The target was the bacterial large ribosomal subunit protein bL9.

Target sequence: MKLILREMVEGLGKPGDLVEVKAGYGSNFLLPKGLALRASAANERMIEADKARREEAAKVEAQDAEELAIKLSGVVVNVKRKVSEGDVLYGSVTAADIAEVLAEEGFEISKDQISLDHAIKALGGHEIALNLQYGVKAAIKLWVVKDEEE

Starting minibinder sequence: SEEELQEAYKAVKKERAEVGLEAVRRLREAEAALAEAEEEGEEEEVIEELKEKIAKLEAFIAELLRQIALMAGLMPDEKQKIVEGMRKELEAIQ

A model of the two together, with the target as the first chain:
């Protein structure tokens, strides 16, 4: 039977693909689960319209991600940390710490979007890479300054 | 001093963001103008000029985003020269 996929189905195809499957697989799995529609001119037009709408929405969201990256490029944030002998931090600055500081600045960036190979253990300025949606990359400047309270 | 260095980084990064946000504003304005021109049935020459302006602004924003990554290791005075060059490039786009 010929079907049009509504969703990604591993080993079969992507949304909008016309596929031919055994009738049992289509009738007992793909169709009941809403993963596919029967191939027809009306269903093909509906899927193509949905695809066009999704593509336009993705373009707008990518532009929003680019604007966010530009805003973040102007961000400089500070964290204070206590240091041991030789100016090594007693603790560290993690992606979660950076996400928290960014949230205080009004940016909703999750720790998973912060590209940090190792927790930061040194004072000074660090350029922190971010991975936004749609492959958009951004960067912020983080200053780890000595906490000099007594 | 570390404070003076932080302020220099902050100033350059702020100027870079301002240049980028101005480009985004102009892009959105040009896109709105194109949509209106297409709806009103304006001359094809007007529509093509708007499309060309949009393409130039899109290319400028893409280049700015690439330069943000490339500038990551530069000192503030080095970054400032790049940002000034980009500001002039943006001003040259009609």
């Amino acid at each position: 039977m010929k079907l049009i996929l509504r969703e990604m189905v591993e080993g079969l195809g992507k949304p909008g693909d016309l596929v031919e499957v055994k009738a049992g697989y289509g009738s007992n799995f793909l169709l009941p689960k809403g993963l596919a529609l029967r191939a027809s001119a009306a269903n093909e037009r509906m899927i193509e319209a949905d695809k066009a709408r999704r593509e336009e929405a993705a373009k707008v969201e990518a532009q929003d991600a680019e604007e966010l990256a530009i805003k973040l490029s102007g961000v400089v944030v500070n964290v204070k940390r206590k240091v041991s002998e030789g100016d090594v931090l007693y603790g560290s600055v993690t992606a979660a710490d950076i996400a928290e500081v960014l949230a205080e600045e009004g940016f909703e960036i999750s720790k998973d979007q912060i590209s940090l190979d190792h927790a930061i253990k040194a004072l000074g300025g660090h350029e922190i890479a971010l991975n936004l949606q749609y492959g958009v990359k951004a960067a912020i400047k983080l200053w780890v300054v000595k906490d000099e309270e007594e | 001093s570390e404070e003076e260095l932080q302020e220099a980084y902050k100033a350059v990064k702020k100027e870079r963001a301002e240049v980028g946000l101005e480009a985004v504003r102009r892009l959105r304005e040009a896109e709105a103008a194109l949509a209106e021109a297409e709806e009103e049935g304006e001359e094809e020459e007007v529509i093509e000029e708007l499309k060309e302006k949009i393409a130039k602004l899109e290319a400028f924003i893409a280049e700015l985003l690439r330069q943000i990554a490339l500038m990551a290791g530069l000192m503030p005075d080095e970054k400032q020269k790049i940002v000034e060059g980009m500001r002039k490039e943006l001003e040259a786009i009609q």

All structures and binding effects described here were predicted by calculation, and none was measured.

## Design 1: positions 2 and 28

The first design put lysine in place of both Glu2 and Arg28 in the binder's first helix. Glu2 had rested against the target's Trp143, and Arg28 had formed salt bridges with its Asp64 and Glu67. The pair was strongly disfavored by the calculation, and the starting sequence remained the working design. No reliable binding mode emerged. Lysine may have bridged two carboxylates less well than arginine's broad guanidinium group, although neither substitution was tested alone.

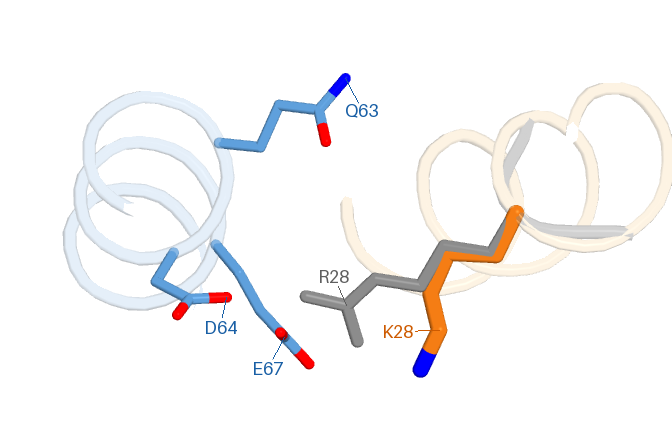
Lysine (orange) in place of binder Arg28 (gray), overlaid on the earlier pose, with target Gln63, Asp64 and Glu67 (blue). Here and below, any dashes link polar atoms that lie close in one sampled model; the text goes by what most predictions agree on, which may be fewer bonds.

## Design 2: position 27

Phenylalanine was tried in place of Leu27, a first-helix residue that only grazed the target's Gln63. The calculation disfavored it heavily and could not place the binder with confidence. So slight a contact did not explain the loss; perhaps the ring disturbed the binder's own packing.

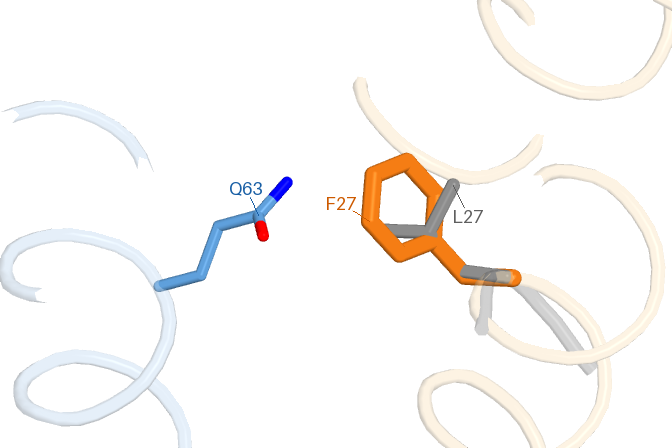
Phenylalanine in place of binder Leu27, overlaid on the earlier pose beside target Gln63.

## Design 3: positions 13 and 20

The first helix received aspartate in place of Lys13 and isoleucine in place of Gly20. Lys13 had lain against the target's Gly74, Val76 and Lys141, hydrogen-bonded to its Ser73 backbone and formed a salt bridge with its Glu127. Gly20 had scarcely reached target Ile70. This design was strongly disfavored, and its position on the target was uncertain. A short acid probably suited the neighborhood of target Glu127 poorly, though the added bulk of isoleucine could also have interfered.

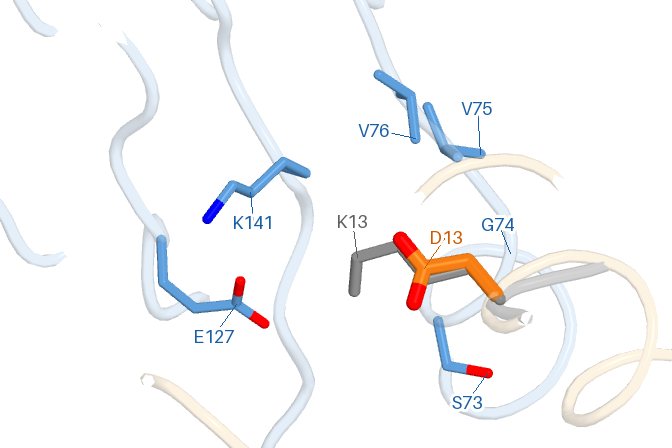
Aspartate in place of binder Lys13, overlaid on the earlier pose near target Ser73, Gly74, Val76, Glu127 and Lys141.

## Design 4: position 68

In the second helix, valine stood in place of Ile68, which had leaned on the target's Ser73. The substitution was disfavored by the calculation and was not kept. Valine preserved that contact, and binder Leu65 gained one with target Ile70, so the contacts alone offered no explanation. With one carbon fewer, valine may have filled the space less snugly.

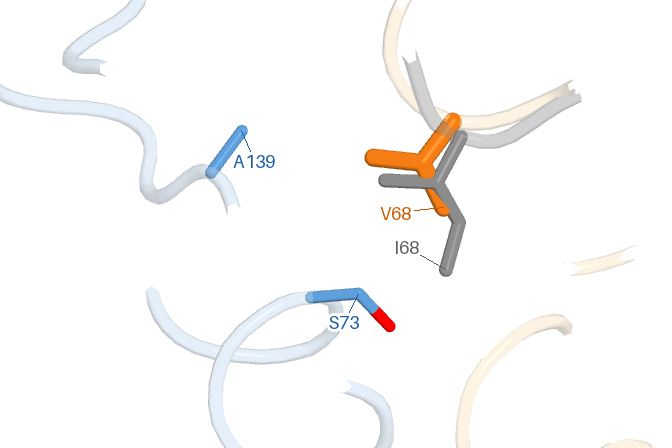
Valine in place of binder Ile68, with target Ser73 and Ala139.

## Design 5: positions 9 and 27

This design had tryptophan in place of Tyr9 and threonine in place of Leu27, both in the first helix. Tyr9 had packed against the target's Lys141, while Leu27 had brushed its Gln63. The calculation disfavored the combination by a wide margin, yielding no dependable complex. The larger indole may have fitted badly, or threonine, a poor helix former, may have unsettled the helix.

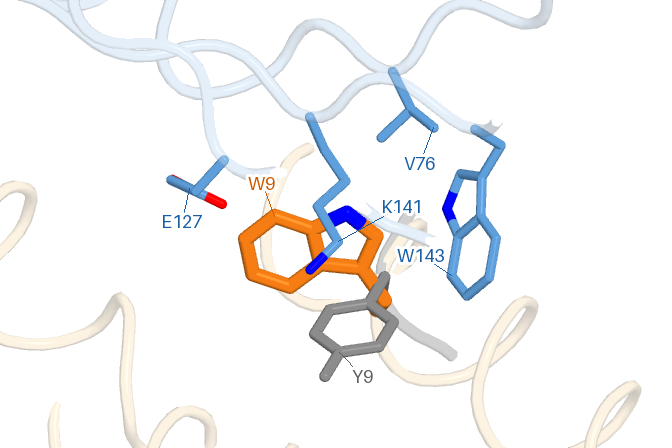
Tryptophan in place of binder Tyr9, overlaid on the earlier pose with target Val76, Glu127, Lys141 and Trp143.

## Design 6: positions 10 and 21

Glutamine in place of Lys10 accompanied phenylalanine in place of Leu21, again in the first helix. Lys10 had made marginal contact with the target's Val76, whereas Leu21 had nestled against its Ile70 and Lys71. The result was strongly disfavored, with no trustworthy arrangement of the two chains. A rigid ring might have sat awkwardly against the target's helix, but the lost charge at position 10 could not be excluded as a cause.

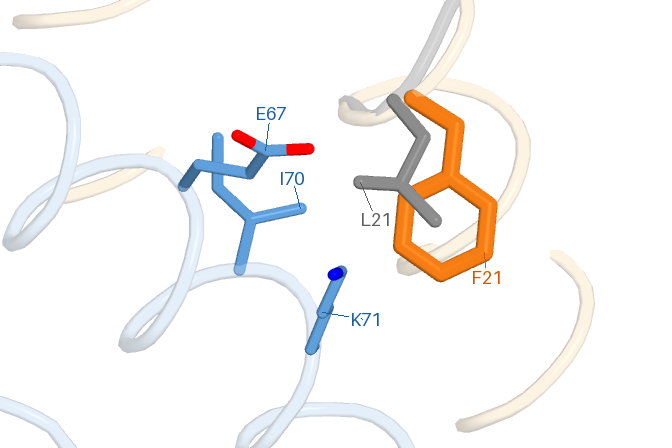
Phenylalanine in place of binder Leu21, overlaid on the earlier pose with target Glu67, Ile70 and Lys71.

## Design 7: positions 21 and 31

Here the first helix carried lysine in place of Leu21 and valine in place of Glu31. The leucine had covered the target's Ile70 and Lys71, and the glutamate had hydrogen-bonded to its Gln63. Heavily disfavored by the calculation, the design found no convincing placement. Either change could have been responsible: lysine brought positive charge to a nonpolar contact beside target Lys71, and valine's side chain could form no hydrogen bond.

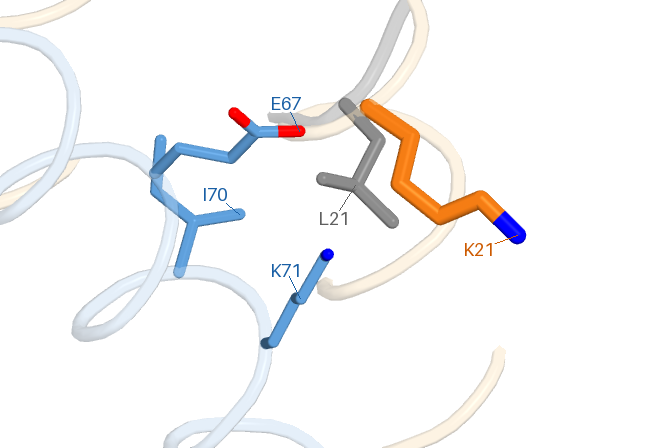
Lysine in place of binder Leu21, overlaid on the earlier pose with target Glu67, Ile70 and Lys71.

## Design 8: position 65

Phenylalanine was introduced in place of Leu65, which had rested on the target's Glu66 from the binder's second helix. The calculation strongly disfavored it, and the predicted complex was too uncertain to define new contacts. The ring was possibly too bulky for the gap between the two proteins.

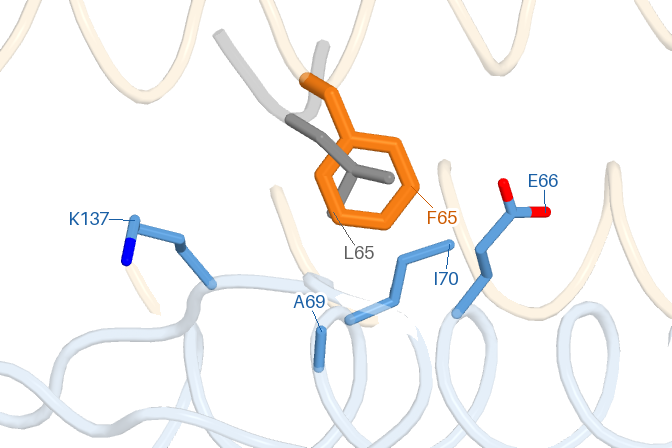
Phenylalanine in place of binder Leu65, with target Glu66, Ala69, Ile70 and Lys137.

## Design 9: position 6

Early in the first helix, methionine was put in place of Gln6, which had lain against the target's Trp143. This substitution was favored by the calculation, and the variant became the working design. Met6 kept the tryptophan contact, and binder Lys10 now settled against target Val76. Methionine resembles glutamine in length, and its flexible, nonpolar thioether probably made a better partner for the indole ring than the amide had.

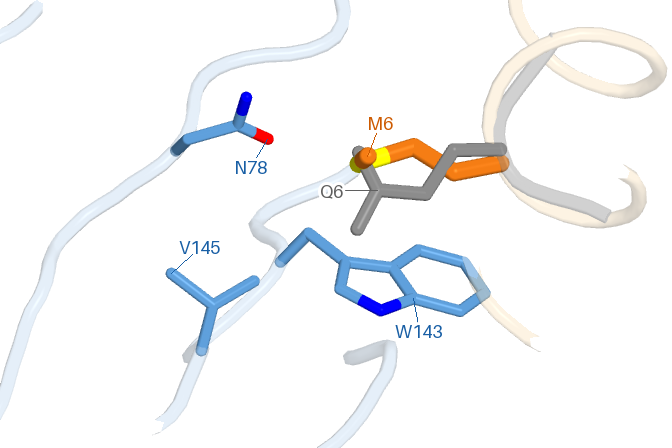
Methionine in place of binder Gln6, with target Asn78, Trp143 and Val145.

## Design 10: position 69

With Met6 retained, the second helix took glutamine in place of Ala69, which had made no lasting contact with the target. Relative to the working design, the change was strongly disfavored, and no binding mode could be assigned with confidence. Since alanine had no steady contact to lose, the cause remained unclear.

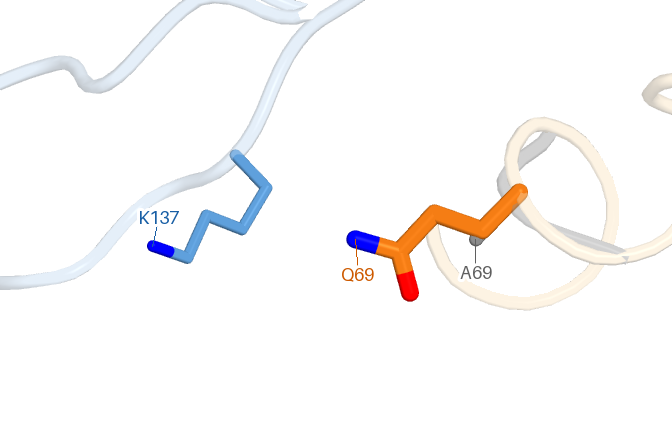
Glutamine in place of binder Ala69, overlaid on the earlier pose beside target Lys137.

## Design 11: position 64

This design had phenylalanine in place of Leu64, a second-helix residue in contact with the target's Ile70. The calculation was essentially indifferent, and the working design kept leucine. Phenylalanine met the same isoleucine, which suggested that either hydrophobic side chain could cover it and that extra size added little.

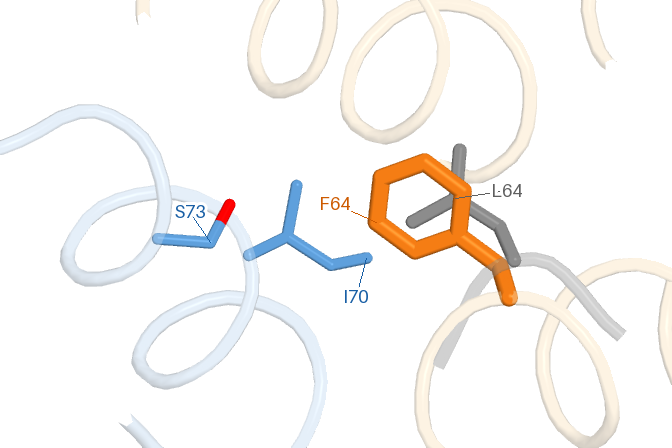
Phenylalanine in place of binder Leu64, with target Ile70 and Ser73.

## Design 12: positions 14 and 24

Leucine in place of Lys14 was combined with asparagine in place of Val24 in the first helix. Lys14 had only skimmed the target's Gly74, while Val24 had pressed against its Glu67. The two together were strongly disfavored and gave no reliable complex. Polar asparagine may have packed less well than valine, though the loss of the lysine could have contributed.

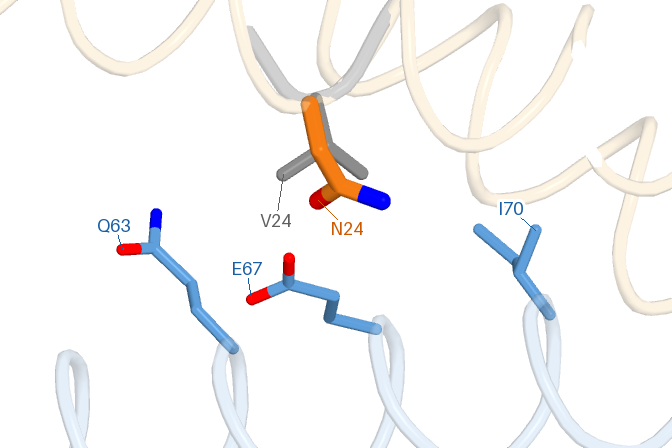
Asparagine in place of binder Val24, overlaid on the earlier pose with target Gln63, Glu67 and Ile70.

## Design 13: positions 10 and 68

The binder next carried glutamate in place of Lys10 and threonine in place of Ile68, residues that had touched the target's Val76 and Ser73, respectively. The calculation disfavored this design sharply and left its placement in doubt. Threonine is about the size of valine, already disfavored at position 68, and is more polar, so poorer packing was plausible. The charge reversal at position 10 may have mattered as well.

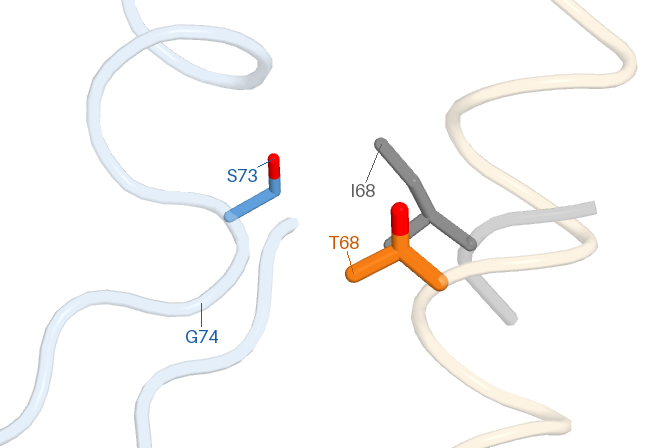
Threonine in place of binder Ile68, with target Ser73 and Gly74.

## Design 14: positions 69 and 72

Glutamine in place of Ala69 was paired with methionine in place of Ala72, in the loop after the second helix. Ala69 had lacked a steady partner, and Ala72 had touched the target's Glu127. The calculation favored the pair, and both joined Met6 in the working design. Gln69 lay against target Lys137, Met72 spread across target Glu127, Ala129 and Ala139, and Lys79 in the binder's third helix gained a salt bridge to that same glutamate.

Because Gln69 alone had been strongly disfavored, methionine made the difference, probably by covering strand surface that the target's small alanines left exposed. Whether glutamine helped once methionine was present was not tested.

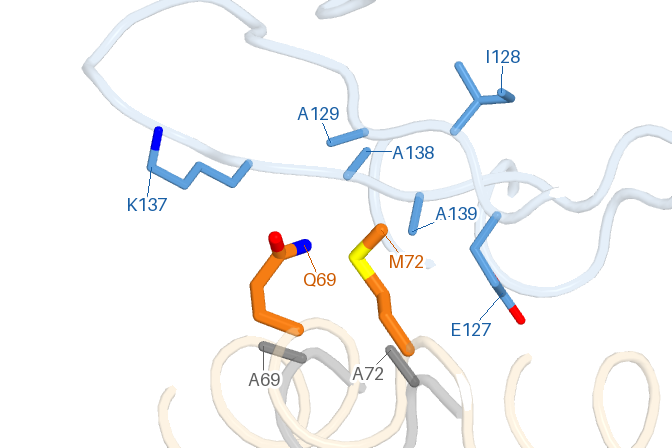
Methionine in place of binder Ala72 and glutamine in place of binder Ala69, with target Glu127, Ala129, Lys137 and Ala139.

## Design 15: position 68

Phenylalanine was set in place of Ile68, the second-helix neighbor of the target's Ser73. It was strongly disfavored by the calculation, and isoleucine stayed. The ring still touched the serine, but binder Glu2 lost a hydrogen bond to target Trp143, and binder Lys13 lost its salt bridge to target Glu127. These losses elsewhere suggested that the larger side chain had shifted the binder's seating.

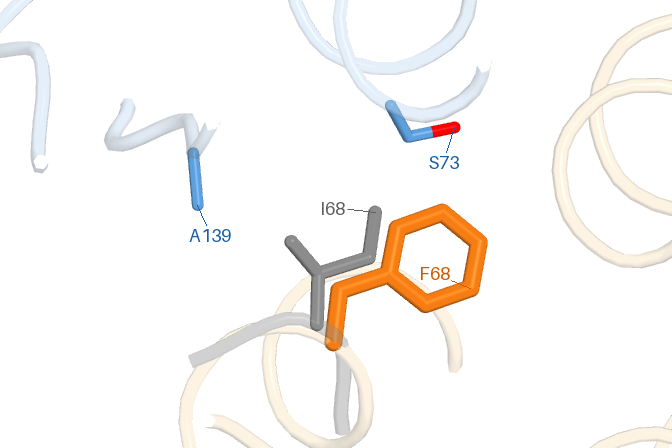
Phenylalanine in place of binder Ile68, with target Ser73 and Ala139.

## The resulting binder

Design 14, carrying Met6, Gln69 and Met72, was the best overall. The calculation strongly favored it over the starting sequence and predicted its interface with confidence.

Final sequence: SEEELMEAYKAVKKERAEVGLEAVRRLREAEAALAEAEEEGEEEEVIEELKEKIAKLEAFIAELLRQIQLMMGLMPDEKQKIVEGMRKELEAIQ

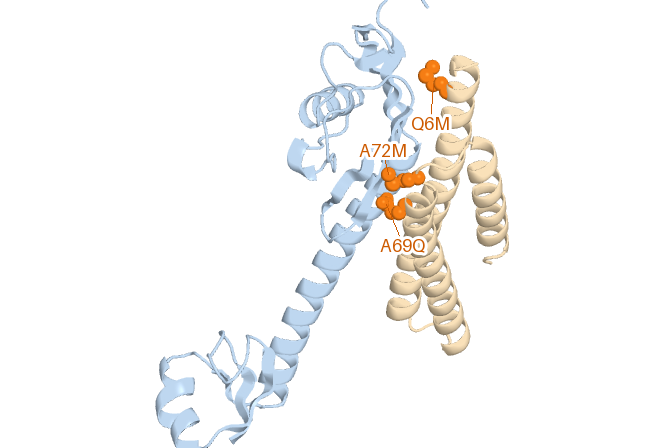
The final complex, with the target pale blue, the binder pale orange and its substituted Met6, Gln69 and Met72 side chains as orange spheres.

Against the target's strands, the predictions favored flexible, nonpolar side chains: methionine at binder position 6 on target Trp143 and, alongside Gln69, at position 72 over target Ala129 and Ala139. The binder's Tyr9 supplied aromatic packing, while its Lys13 and Lys79 offered positive charge to target Glu127. Against the target's helix, the favored design kept aliphatic Leu21, Val24, Leu65 and Ile68, with Arg28 facing target Asp64 and Glu67, and Glu31 hydrogen-bonded to target Gln63. Binder position 64 accepted leucine or phenylalanine, whereas position 68 preferred isoleucine to both smaller and larger replacements.

The predictions argued against phenylalanine at binder positions 27, 65 and 68, and against Gln69 without Met72. On the weaker evidence of paired substitutions, they also discouraged acids at positions 10 and 13, polar residues at 21 and 24, added aromatic bulk at 9 and 21, and lysine in place of Arg28.